Interviewer: The target is UPF0235 protein B6U72_03400, from unclassified Candidatus Altiarchaeales: MKETREGILVDVKVIPNATKEGLFYDPAKNLLKIKVSKPPIKGKANKRVIELVTKALGECEIISGGKRREKTLLLKNTTPEEFREKIDFII

The starting design is an 89-residue minibinder: GHNGAEEDEAREAYARAKAAGLSESAALDVLLHLLQAMIFRTHLKIKRAKSEKEKEYYRDRLRRLRALYTEVIQEDNRVDERIEAEAAQ

What does the site look like?

Designer: Binder helix 2 crosses the target's strand residue Phe24 and reaches its hydrophobic C-terminal residues, Phe89 to Ile91. Helix 3 meets a charged patch that includes target Asp26, Lys33 and Lys35. However plausible they sound, all structures and outcomes here are computed, not measured.

Interviewer: Each step alters the best design so far, the incumbent. Does H43N with D80Q favour or disfavour binding?

Designer: It favours binding, by prediction. On helix 2, His43 hydrogen-bonds to the backbone of target Asp88, while Asn43 bonds to that of Phe89 too. On helix 3, Gln80 trades aspartate's salt bridge with target Lys33 for contact with Ile15. Binder Leu44 also gains contact with target Phe89. Either replacement could be responsible, and both carry forward.

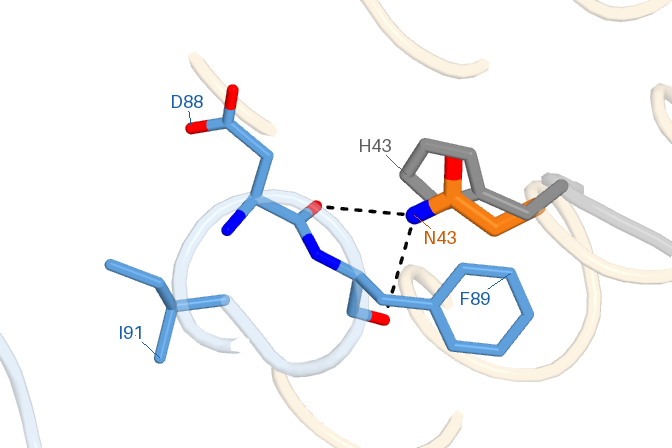
H43N beside target Asp88, Phe89 and Ile91, with the old side chain gray, the new one orange and target residues blue. Each close-up shows one of several predicted models, with close polar atoms joined by dashes; only those that persist from model to model count as bonds in the text.

Interviewer: Relative to the new incumbent, is H33Q with N43H tighter or looser?

Designer: Looser, as modelled. Gln33 keeps histidine's contacts with target Lys20, Glu21 and Phe24. Restoring His43 costs the bond to target Phe89's backbone, and binder Leu44 leaves that residue. The reversal may explain the loss, which comes despite a new salt bridge from binder Arg66 to target Asp88.

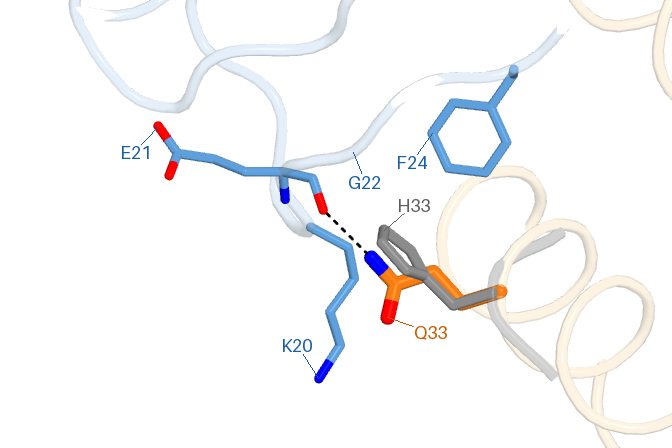
H33Q beside target Lys20, Glu21 and Phe24.

Interviewer: Is the L32H, F40V, N77G variant predicted to be the better binder?

Designer: No, predicted far worse. His32 still meets target Phe24, and Val40 touches target Ile90 as well as Phe89. Gly77, however, lacks asparagine's hydrogen bonds to target Asp26 and Lys33, and binder Asp76 loses its bridge to that lysine. Glycine may also weaken helix 3.

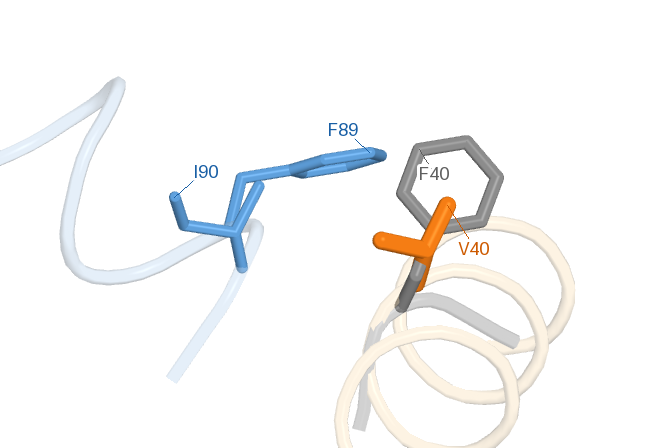
F40V beside target Phe89 and Ile90.

Interviewer: Tell me whether Q36K with D76N leaves binding better or worse.

Designer: Far worse, in the prediction. In the incumbent, Gln36 bonds to the backbone of target Leu23, and Asp76 pairs with target Lys33 and Lys35. The variant cannot be placed reliably, so its contacts are unknown. Adding positive charge and removing negative charge plausibly suits this lysine-rich site poorly.

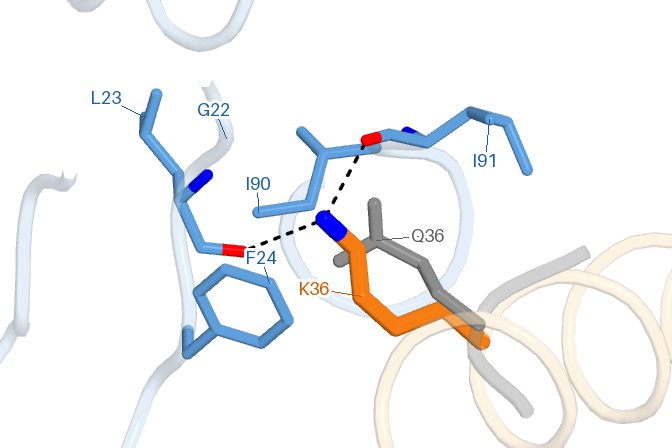
Q36K with target Leu23, Phe24 and Ile90.

Interviewer: Do L32S, N77E and E84Q together favour or disfavour binding?

Designer: They are predicted to disfavour it strongly, and no dependable arrangement emerges. Serine offers less hydrophobic surface than Leu32 presents to target Phe24, Glu77 could repel target Asp26, and Gln84 lacks the charge that pairs with target Lys13 and Arg69. Any of these might contribute.

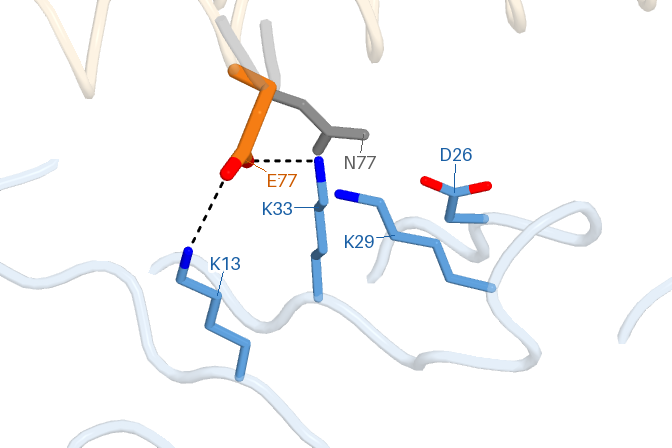
N77E with target Asp26, Lys29 and Lys33.

Interviewer: Is Q36N with N43H tighter or looser than the incumbent?

Designer: Predicted looser. Asn36, one carbon shorter, stays against target Phe24 but bonds to the backbone of Ile90 instead of Leu23. His43 again forfeits the backbone bond to target Phe89. Both steps restoring histidine fall behind, which suggests asparagine fits better, though neither isolates it.

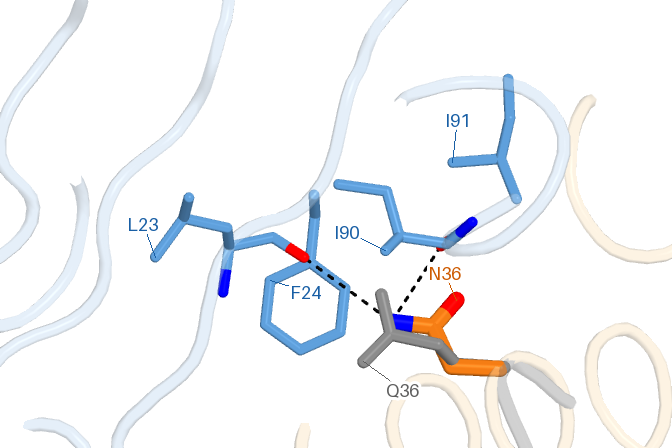
Q36N beside target Leu23, Phe24 and Ile90.

Interviewer: Is D29E with L44I predicted to be the better binder?

Designer: No, predicted comparable, so the incumbent stays. Asp29's salt bridge to target Lys35 gives way to bonds from the longer Glu29 to the backbone of target Thr19 and Lys20. Ile44 touches target Phe89 as leucine does. Gains and losses may simply cancel.

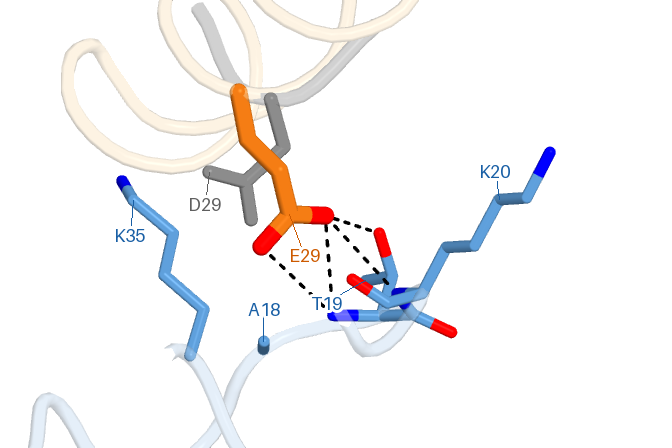
D29E beside target Thr19, Lys20 and Lys35.

Interviewer: Does D29F with Q80E leave binding better or worse?

Designer: Worse, as computed. Phe29 spreads over target Lys20 to Gly22, Phe24 and Lys35, but the salt bridge goes, and binder His33 loses its packing against target Lys20 and Phe24. The new ring may crowd its neighbour. Glu80 retains contact with target Ile15.

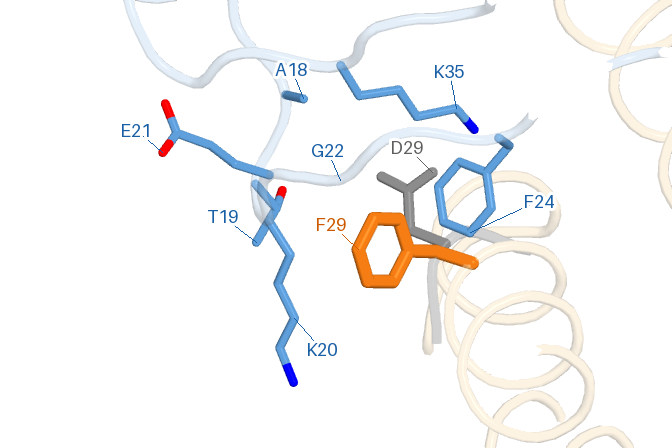
D29F beside target Lys20, Glu21, Gly22, Phe24 and Lys35.

Interviewer: Comment on whether I39Q with D76Y favours or disfavours binding.

Designer: It heavily disfavours predicted binding, leaving the binder's position uncertain. Ile39 ordinarily rests against target Ile91, a hydrophobic pairing that glutamine should suit less. Tyrosine cannot supply Asp76's charge to target Lys33 and Lys35. Both are plausible costs.

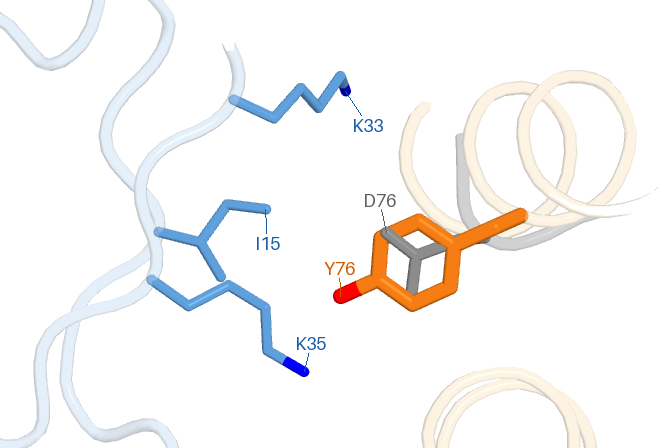
D76Y with target Ile15, Lys33 and Lys35.

Interviewer: Is the Y69E, N77D, E81M variant tighter or looser?

Designer: Much looser, by prediction, and it sits differently on the target. In the incumbent, Tyr69 bonds to target Tyr25's backbone and touches Ile91, Asn77 bonds to target Asp26 and Lys33, and Glu81 pairs with target Lys29. None of the new residues holds a lasting contact, so helix 3 seems to lose several footholds at once.

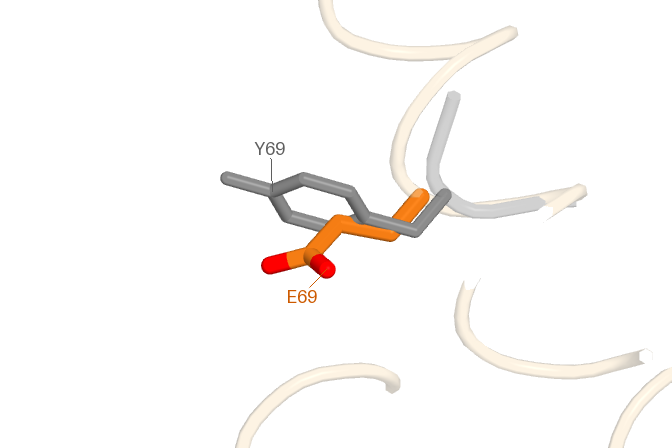
Y69E, with the old binder laid onto the new pose and no target residue near enough to draw.

Interviewer: Is V30I with L34A predicted to bind better?

Designer: Yes, predicted better, and both join the incumbent. Neither helix 2 position touches the target consistently before or after, so contacts don't explain the gain. Alanine's preference for helices might help, but that is conjecture.

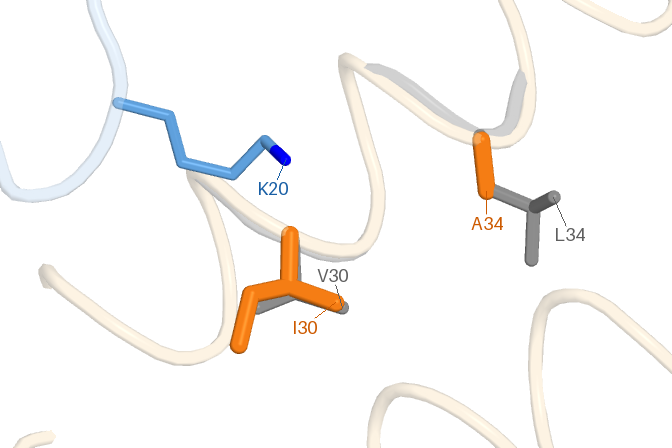
V30I and L34A with target Lys20.

Interviewer: Tell me whether A26G, K45R and T70E leave binding better or worse.

Designer: Better, as modelled, and all three carry forward. Glu70 lies against target Pro27, where threonine has no regular partner, and binder Tyr69 gains contact with target Phe24. Gly26, like alanine, only grazes target Thr19, and position 45 still makes no stable contact. The added packing may help, but no single replacement can take the credit.

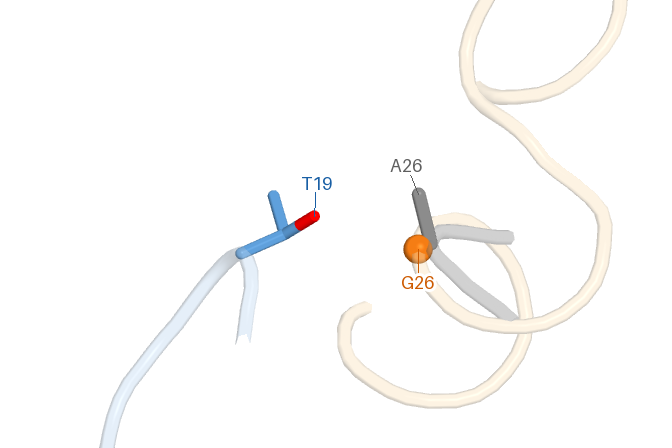
A26G beside target Thr19.

Interviewer: Against that incumbent, is H33F with E70I tighter or looser?

Designer: Predicted looser. Phe33 covers target Lys20 to Gly22 and Phe24, but lacks the ring nitrogens that let His33 bond to the backbone of target Lys20 and Glu21. Ile70 preserves contact with target Pro27, making the missing hydrogen bonds the likelier cause.

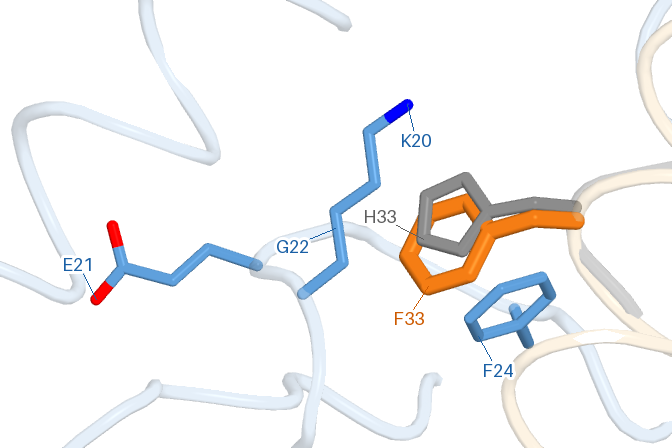
H33F beside target Lys20, Glu21, Gly22 and Phe24.

Interviewer: Is F40V with R66K expected to be the better binder?

Designer: No, predicted comparable, and neither is kept. Val40 holds on to target Ile90 but gives up Phe89. Lys66 retains arginine's bond to target Asp88's backbone, while its packing shifts to Ile91. Both positions appear to allow some latitude, hinting that the earlier large loss involving F40V owes more to L32H or N77G.

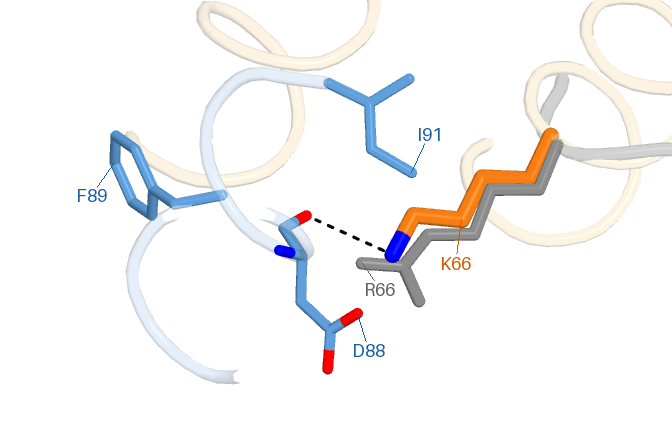
R66K beside target Asp88, Phe89 and Ile91.

Interviewer: Do L32W, L44Q and D76Q leave binding better or worse?

Designer: Far worse, by prediction, with no trustworthy structure of the complex. Tryptophan may be too bulky where Leu32 meets target Phe24. Gln44 puts a polar group where leucine meets target Phe89, and Gln76 removes the charge facing target Lys33 and Lys35.

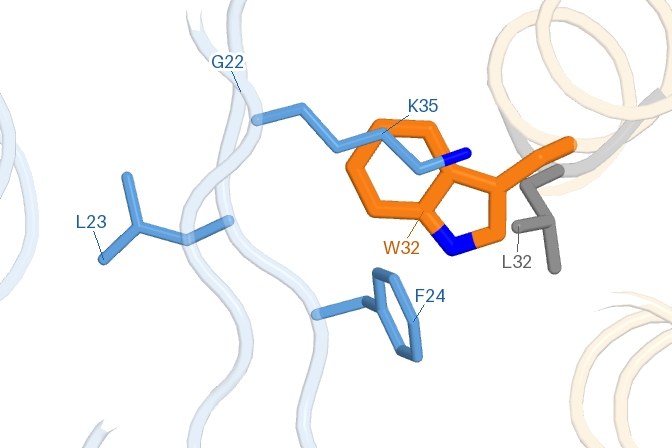
L32W with target Gly22, Phe24 and Lys35.

Interviewer: Does L44R with N77D favour or disfavour binding?

Designer: It disfavours binding, as computed. Arg44 maintains contact with target Phe89. Asp77 forms salt bridges with target Lys29 and Lys33, but brings a negative charge close to Asp26, asparagine's former hydrogen-bond partner. Binder Gln74 loses its bond to that aspartate too. Repulsion may outweigh the new bridges.

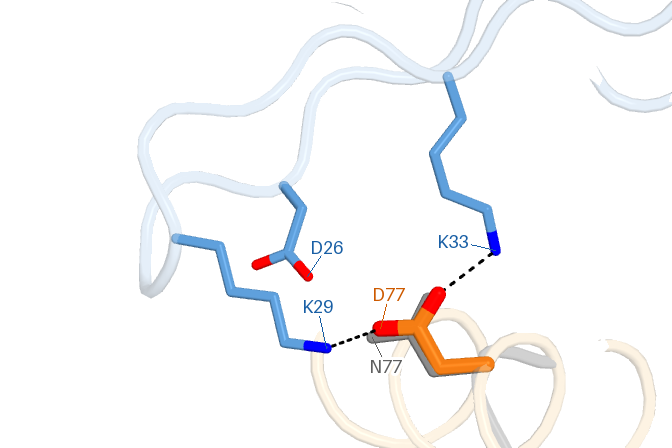
N77D beside target Asp26, Lys29 and Lys33.

Interviewer: Is the L22N, L32V, Y69W variant tighter or looser?

Designer: Much looser, in the prediction. Trp69 still meets target Phe24 and Ile91 but loses tyrosine's bond to the Tyr25 backbone. Val32 stays on target Phe24, while loop residue Asn22 only brushes target Thr19, where leucine packs. Binder His33 and Glu70 also shed contacts, so the disturbance seems to spread.

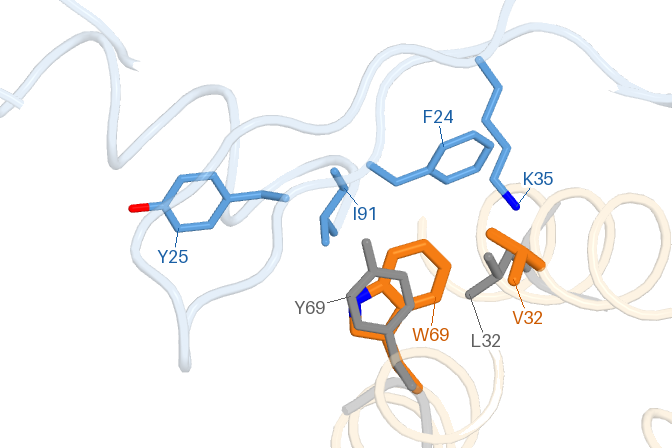
Y69W and L32V beside target Phe24, Tyr25 and Ile91.

Interviewer: Is H33D with N43W predicted to be the better binder?

Designer: No, predicted far worse. Asp33 keeps only packing against target Lys20, and Trp43 only against target Phe89. Both positions lose their hydrogen bonds to the target backbone, a likely cause. Binder Leu44 also leaves target Phe89, and binder Glu84 comes near the like-charged target Glu70.

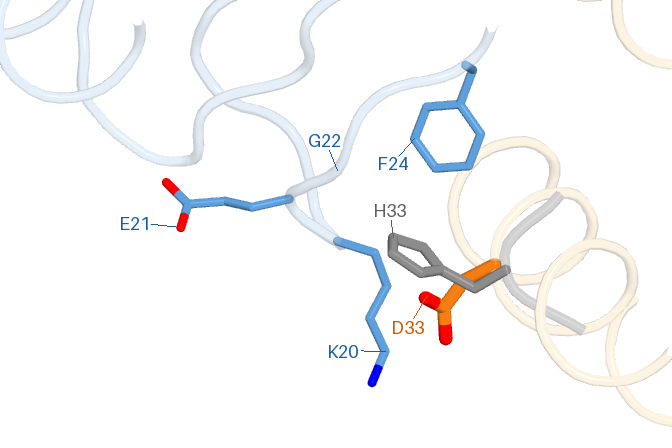
H33D beside target Lys20, Glu21 and Phe24.

Interviewer: Tell me whether Q36F with D76W leaves binding better or worse.

Designer: Far worse, as modelled, with no convincing placement. Phenylalanine cannot reproduce Gln36's bond to target Leu23's backbone, nor tryptophan Asp76's bridges to target Lys33 and Lys35. Aromatic bulk is probably a poor substitute for those polar interactions.

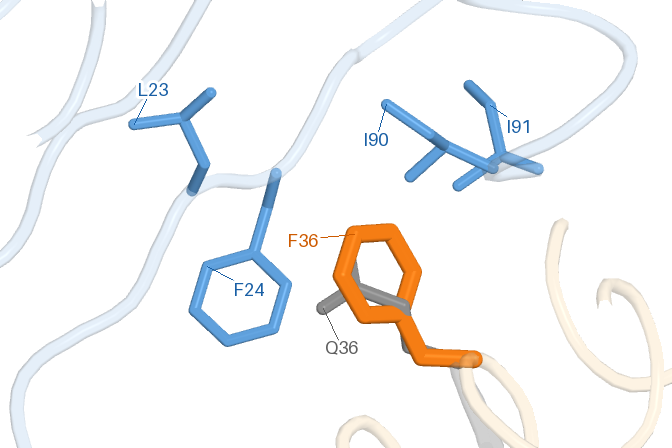
Q36F with target Leu23, Phe24, Ile90 and Ile91.

Interviewer: Which design comes out best overall?

Designer: The one carrying A26G, V30I, L34A, H43N, K45R, T70E and D80Q: GHNGAEEDEAREAYARAKAAGLSESGALDILLHALQAMIFRTNLRIKRAKSEKEKEYYRDRLRRLRALYEEVIQEDNRVQERIEAEAAQ

It is predicted to bind far better than the starting design, and its interface is modelled with confidence.

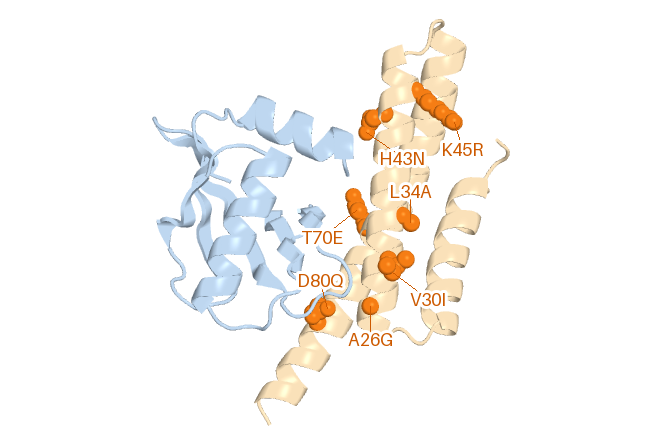
The final complex, with the target pale blue, the binder pale orange and side chains that differ from the start as orange spheres.

Interviewer: What does this target want from a binder?

Designer: The predictions favour side chains that pack against the target while hydrogen-bonding to its backbone. His33 does this at target Lys20 and Glu21, Gln36 at target Leu23, Asn43 at target Asp88 and Phe89, and Tyr69 at target Tyr25. Around them, the favoured design has medium-sized hydrophobic residues, with binder Leu32, Ile39 and Leu44 against target Phe24, Ile91 and Phe89 respectively.

At the charged patch, they favour an acid at binder position 76 for target Lys33 and Lys35, and a neutral amide at 77 that can bond to both target Asp26 and Lys33. Every variant lacking Asp76 also lacks a reliable placement. Binder positions 29, 40, 44 and 66 appear to accept chemically similar residues.

Because the replacements come in groups, each preference is an inference. Taken together, the predictions argue against trading backbone hydrogen bonds for aromatic bulk, changing the size or polarity of binder Leu32, removing the charge of binder Asp76, or placing an acid beside target Asp26.